Researcher: A phenylalanine on a target loop sits amid several binder side chains in the starting model. The target is N-acetylglutamate synthase from Eubacteriales, possibly just one domain, and the design is an 83-residue minibinder.

Target: MYVAYINERIVGCGAISSFWGKEDESILLTIFVLPELHGKGIGQEIIKTLEKDEYFIRAKRIEIPASITACEFYKKMGYDYKDGLIKVDDEGCFRLEKFKEII

Starting binder: QNVRVRKLKGESKFDFFSIPDENGEEVPIFNMEQLKRTLNVLMEIGVDEVQERVFKEVELDEEEKEIVKMIFESLRYEIKLLQ

Here is the predicted structure of the unmutated complex.
Amino acid sequence: MYVAYINERIVGCGAISSFWGKEDESILLTIFVLPELHGKGIGQEIIKTLEKDEYFIRAKRIEIPASITACEFYKKMGYDYKDGLIKVDDEGCFRLEKFKEII
Amino acid sequence: QNVRVRKLKGESKFDFFSIPDENGEEVPIFNMEQLKRTLNVLMEIGVDEVQERVFKEVELDEEEKEIVKMIFESLRYEIKLLQ
């Protein structure tokens, strides 16, 4: 898990792990930012840091469960709706994904 | 503002903490993958009660307690969006 700070104040967090044990797929989880601090680039810094993590580097596809209010933010970070489907899953989340280029 | 992001040491305590719903099914409350169930459990039991259970049942240092407080502020916000 990663933790975001402004000075000594904890303002956000995020995590990444393997997607159901698949070697080449990962999932972003536990992403929170203090509500009064939304729109200040904190979420962007969390995602950028997660994208340097070993689980991100090794994966060709990264998935994220997103609340309805978070979808536009993740789209700005280069994620898009899984399979092109703009729909909510059974748990109330949209599913977004990012594909890494294979070099 | 200067945002600093750092990795916590050790395994995450937050991915495995769960609370039983009214049917006895365990709902992990921190990972957001089961958002609908998480919010329903928080509304049924009470957000403050669930937060107190985390503090009593999970061994947390001072930094981890602040992380939990921040997460619960975010979950309260998600509940307000449903209302």

Modeller: That is the target's Phe32. The binder's third helix lies against it, while its first strand pairs with target Val3 and Tyr5. All structures and outcomes here are computed, not measured. Each step mutates the best binder so far, the reference.

Researcher: Would E66I/L75Y make the complex more or less stable?

Modeller: Less stable, by prediction. On the third helix, Ile66 gains contact with target Ile10 and Tyr75 still meets target Phe32, but binder Glu73 leaves target Leu34. These small shifts don't clearly explain the decline.

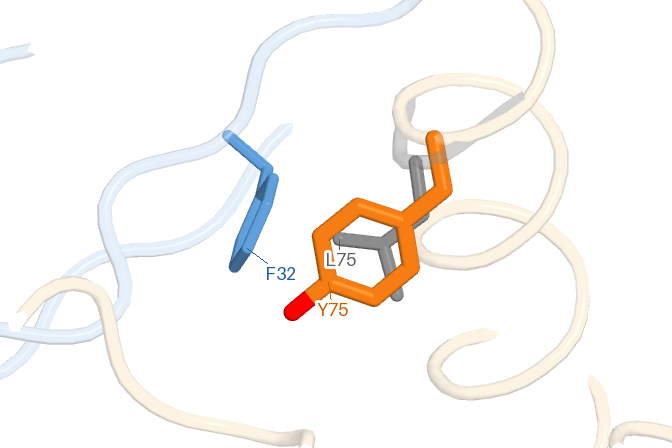
L75Y beside target Phe32, with the old side chain gray, the new one orange and target residues blue. In every panel, a dashed line is a polar contact in that particular model; a bond that most other predictions lack is treated as absent in the text.

Researcher: Is N2S/L35Y beneficial for engaging the target?

Modeller: It is predicted to be inconsequential. On the first helix, Tyr35 keeps leucine's contacts with target Ser67 and Cys93 and adds a hydrogen bond to target Glu91. Position 2 stays peripheral.

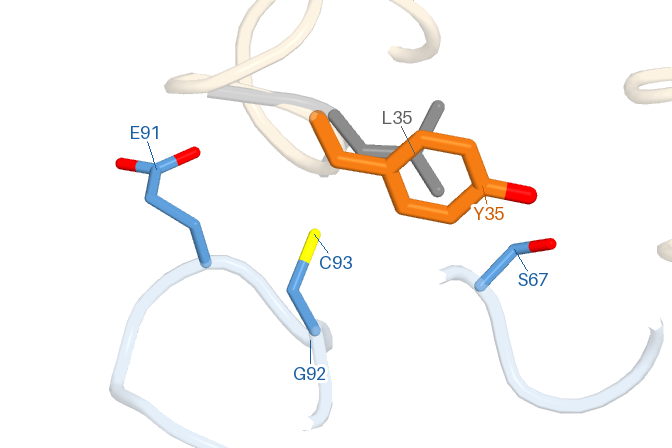
L35Y with target Ser67, Glu91 and Cys93.

Researcher: Which way does binding move with R4H/L81M?

Modeller: Predicted binding stays flat. His4 loses arginine's packing against target Tyr5 but keeps the backbone hydrogen bond, suggesting that strand pairing is what matters here. Position 81 hardly reaches the target to begin with.

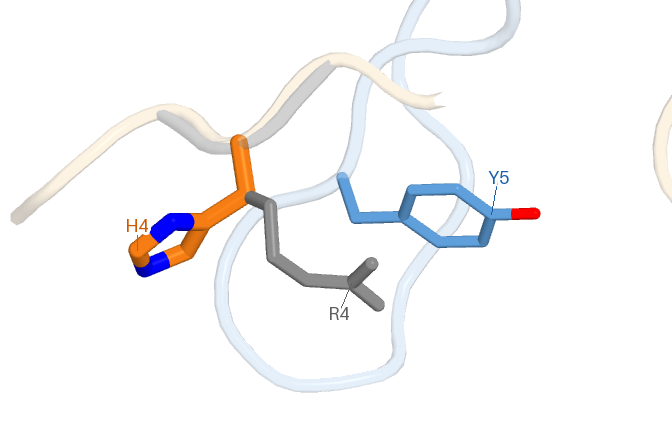
R4H beside target Tyr5.

Researcher: Does F14H/E33G/S74D/E78A undermine what the reference does well?

Modeller: Yes, severely: the prediction no longer places the binder reliably. In the reference, Phe14 rests on target Met1, Glu33 forms a salt bridge with target Arg95, and Ser74 hydrogen-bonds to the backbone of target Val33. Glycine cannot keep that bridge, but no single mutation can be blamed.

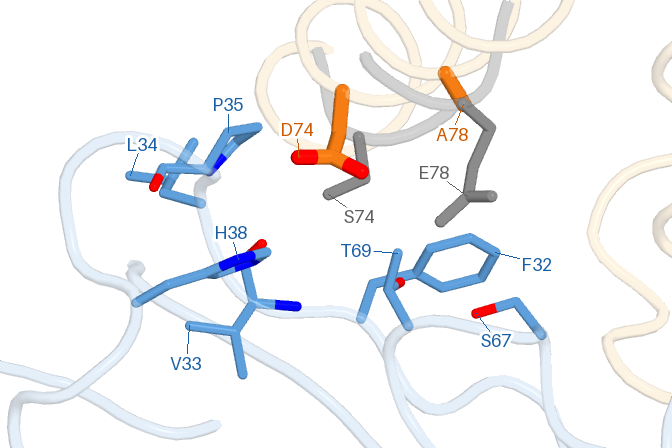
S74D and E78A, laid onto the earlier pose, with target Phe32, Val33, Ser67 and Thr69.

Researcher: Would a V5K/R6E/E73I/L81V variant beat the reference?

Modeller: It would probably fall far short. On the strand, Val5 nestles among target Tyr2, Ala4, Glu45, Ile46 and Thr49, whereas lysine holds none of them, plausibly because its charge suits that largely nonpolar pocket poorly. Glu6 also loses the backbone bond to target Val3, and Ile73 loses target Leu34.

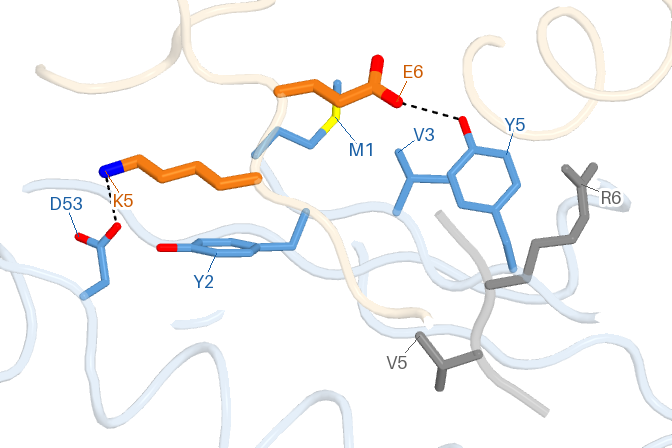
V5K and R6E near target Tyr2, Val3 and Tyr5, with the old binder laid onto the new pose.

Researcher: What does V5I/L8R/R37K/S74V do to the stability of the complex?

Modeller: It is modelled as about equally stable. Ile5, branched like valine, keeps all the pocket contacts, Arg8 retains the backbone bond to target Met1, and Lys37 preserves the salt bridge to target Glu91. Val74 gives up serine's hydrogen bond but stays against target Phe32.

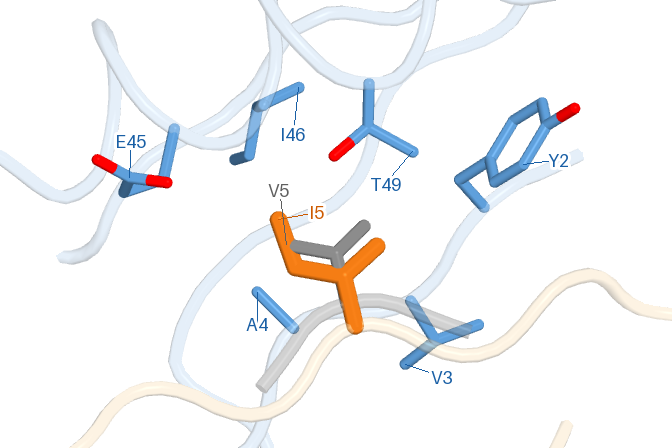
V5I among target Tyr2, Ala4, Glu45, Ile46 and Thr49.

Researcher: Can L8Q/I67M be regarded as beneficial?

Modeller: No, it is predicted to be detrimental. Gln8 keeps leucine's contacts, and Met67, on the third helix, adds target Met1 to its existing partners, target Val3 and Ile10. The contacts don't account for the loss; touching more isn't necessarily fitting better.

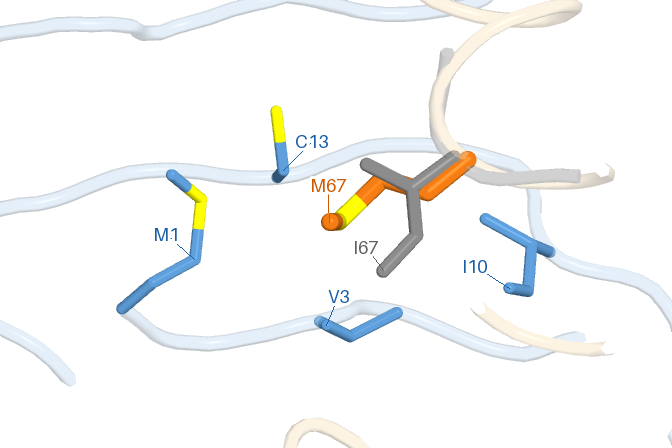
I67M with target Met1, Val3 and Ile10.

Researcher: Where does R4F/S12P/M32Q/L35W take binding?

Modeller: Upward in the prediction, so this becomes the reference. Met32 contacted only target Phe32; glutamine's amide adds hydrogen bonds to the backbone of target Thr30 and Ile31. Trp35 trades target Ser67 for Phe32 and hydrogen-bonds to target Glu91. Pro12 settles against target Met1, and Phe4 keeps the strand paired. Polar and aromatic contacts may both help, though the credit can't be divided.

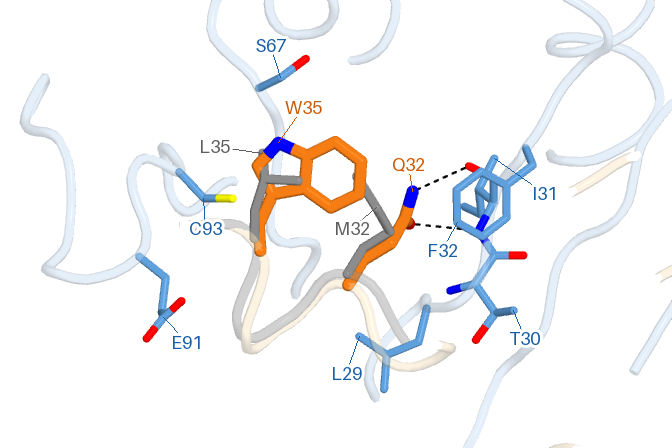
M32Q and L35W with target Thr30, Ile31, Phe32, Glu91 and Cys93.

Researcher: Does Q1M/W35I/I67M/I71M undermine that reference?

Modeller: Yes, predicted binding weakens. The smaller Ile35 loses target Phe32 and the hydrogen bond to target Glu91, a plausible cause. Methionines 67 and 71 keep their predecessors' contacts, and the binder's Met1 gains some around target Ile6, without making up the difference.

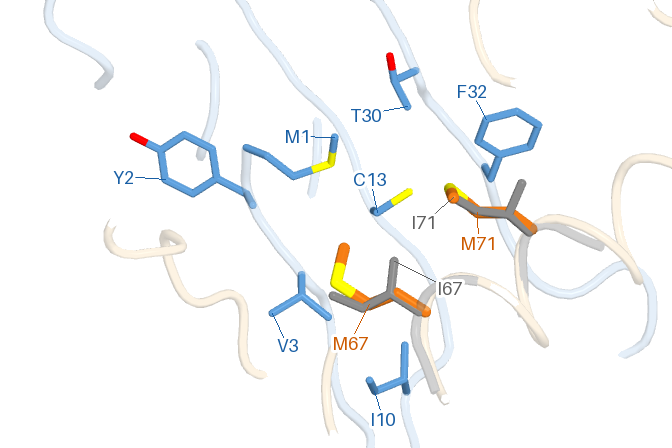
I67M and I71M with target Met1, Val3, Ile10, Cys13 and Phe32.

Researcher: If N2D/Q34R/R37M/M70R were built, would it win?

Modeller: It is expected to fall far short. Met70 spreads across the target's strand from Ile10 to Cys13 and reaches target Phe32. Arginine loses most of that and brings positive charge near target Arg9. Met37 also forfeits the salt bridge to target Glu91. Both probably hurt, while positions 2 and 34 remain marginal.

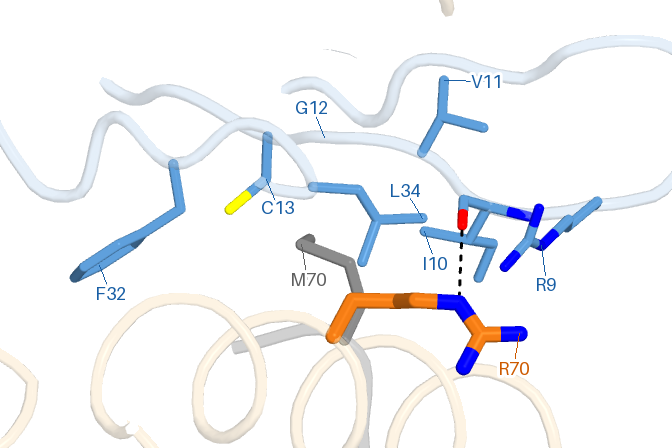
M70R with target Arg9, Ile10, Cys13, Phe32 and Leu34.

Researcher: Is the complex more or less stable with Q34V/E73K?

Modeller: About equally stable, as computed. Val34 only grazes target Glu91, as glutamine does. Lys73 still leans on target Leu34 despite nearing target Arg9, so a like charge seems tolerable here.

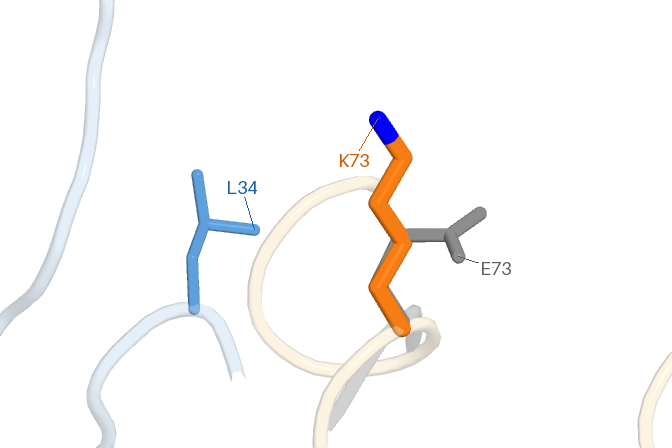
E73K beside target Leu34.

Researcher: Does L8R/K36H/E66Q/I71K benefit engagement?

Modeller: No, it is predicted to be very detrimental. Lys71 puts a charge where isoleucine meets target Cys13 and Phe32, which is probably costly even though the contacts persist. His36 loses a hydrogen bond to target Glu91, and binder Trp35 slips off target Phe32. Gln66 gains target Ile10, and Arg8 has already been tolerated.

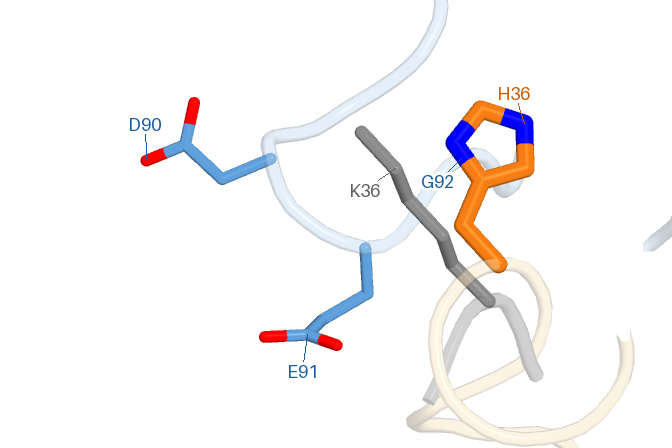
K36H with target Asp90, Glu91 and Gly92.

Researcher: In which direction does F4K/L8R/F16S/Q34N move binding?

Modeller: Nowhere, according to the model. Lys4 and Arg8 keep their backbone bonds to target Tyr5 and Met1, which need no particular side chain, although Arg8 stops packing against the latter. Positions 16 and 34 have little or no target contact.

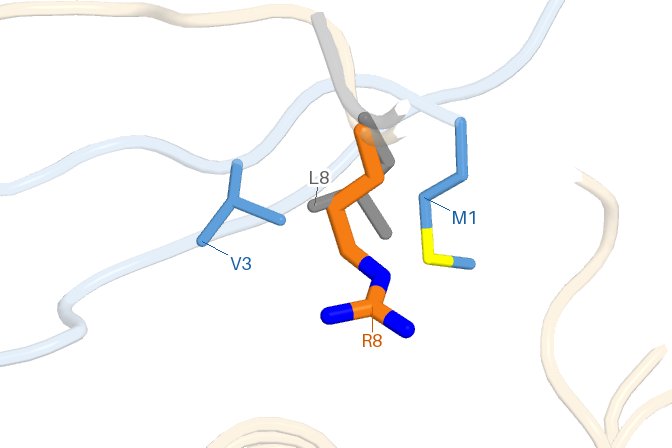
L8R with target Met1 and Val3.

Researcher: Does F4L/Q32N erode the reference's strengths?

Modeller: No, its predicted binding keeps pace. Leu4 maintains the strand pairing. The shorter Asn32 loses glutamine's hydrogen bonds to target Thr30 and Ile31, so those bonds appear dispensable and may not explain the earlier gain.

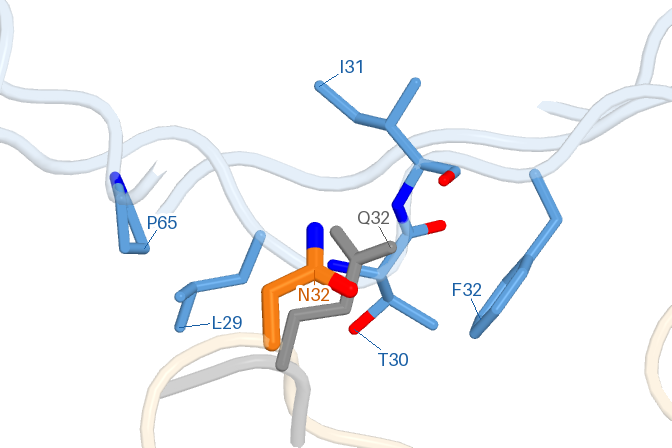
Q32N with target Thr30, Ile31 and Phe32.

Researcher: Would Q1M/F4L/I71V/S74D outperform the reference?

Modeller: Probably not; it is predicted to fall short. The smaller Val71 keeps target Phe32 but loses Cys13. Asp74 retains the hydrogen bond to target Val33, yet sets a charge beside the phenylalanine ring. Either could be responsible. Leu4 still pairs, and the binder's Met1 again gains contacts.

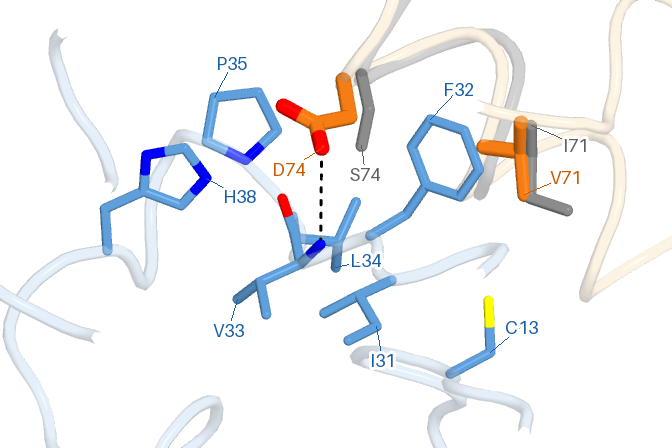
S74D and I71V with target Cys13, Phe32 and Val33.

Researcher: How stable would the complex be with F4V/V5Y/L8K/E73D?

Modeller: Far less stable, by prediction. Tyr5 in the binder loses target Tyr2 and Thr49, suggesting that a ring is too bulky for valine's pocket. Lys8 keeps only its backbone bond, and the shorter Asp73 just brushes target Leu34. Val4 still pairs.

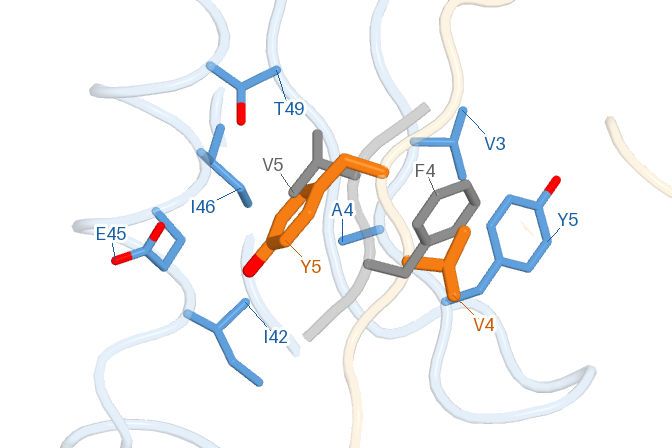
V5Y and F4V with target Ala4, Tyr5, Glu45, Ile46 and Thr49.

Researcher: Is D15L/Q34H beneficial?

Modeller: Yes, in the prediction, and it becomes the reference. Loop residue Asp15 has no persistent target contact in the previous reference, whereas leucine lies against target Met1 and Thr30. His34 remains marginal, so the added nonpolar contact is the likelier cause, though it isn't tested alone.

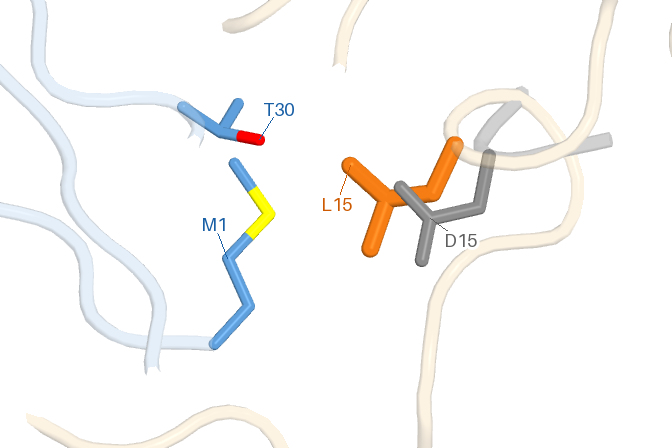
D15L with target Met1 and Thr30.

Researcher: Which way does binding go with V5L/R6H/Q32L/H34F?

Modeller: Downward, as modelled. Leu5 loses target Tyr2, perhaps because it branches farther out than valine or isoleucine. Leu32 loses its hydrogen bonds, although asparagine manages without them; a nonpolar group may suit that spot less well. His6 and Phe34 leave contacts unchanged.

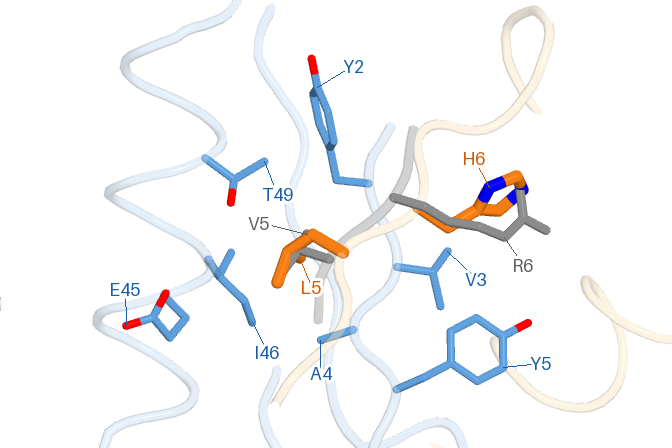
V5L and R6H with target Tyr2, Val3, Tyr5 and Ile46.

Researcher: Does F4N/K7W/F30H/N31L undermine the reference?

Modeller: Yes, predicted binding drops sharply. On the strand, Trp7 gains target Met1 but sacrifices lysine's salt bridge to target Asp53, and binder Pro12 loses target Met1. His30 and Leu31 add contacts with target Thr30 and Leu29, and Asn4 still pairs. The lost bridge is a suspect, though not an isolated one.

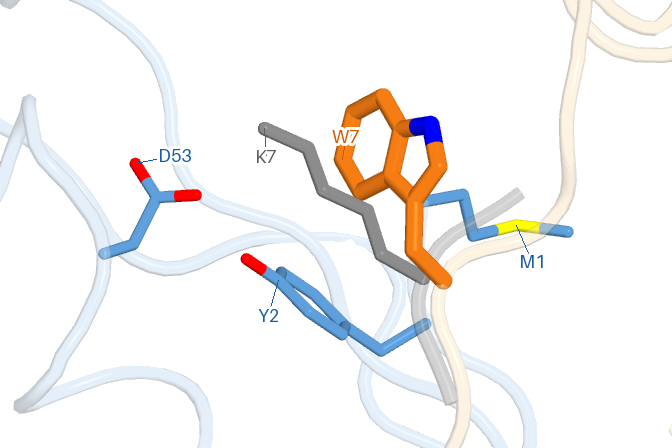
K7W with target Met1, Tyr2 and Asp53.

Researcher: Which design comes out best, and what does this target want?

Modeller: The best carries R4F/S12P/D15L/M32Q/Q34H/L35W. It has a confidently modelled interface and is predicted to bind far better than the start.

Final binder: QNVFVRKLKGEPKFLFFSIPDENGEEVPIFNQEHWKRTLNVLMEIGVDEVQERVFKEVELDEEEKEIVKMIFESLRYEIKLLQ

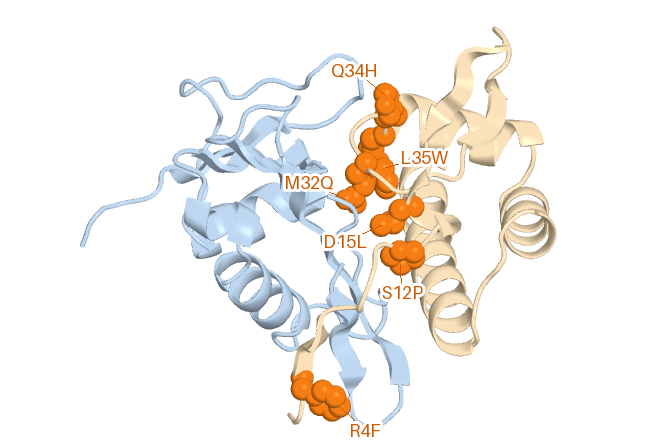
The final complex, with the target pale blue, the binder pale orange and side chains that differ from the start as orange spheres.

Modeller: The predictions favor a binder strand paired with the target's N-terminal strand, with valine or isoleucine at binder position 5 and Lys7 facing target Asp53. Around target Phe32, they favor nonpolar Met70 and Ile71, a large aromatic at 35 and a small uncharged residue at 74. Binder Pro12 and Leu15 cover target Met1, and an amide suits position 32. The favored designs also keep Glu33 opposite target Arg95 and a positive residue at 37 opposite target Glu91. Binder positions 4 and 34 appear permissive.

The predictions argue against charges at binder positions 5, 70 and 71, a ring at 5, and giving up those salt bridges. Since these mutations come in groups, each individual preference remains an inference.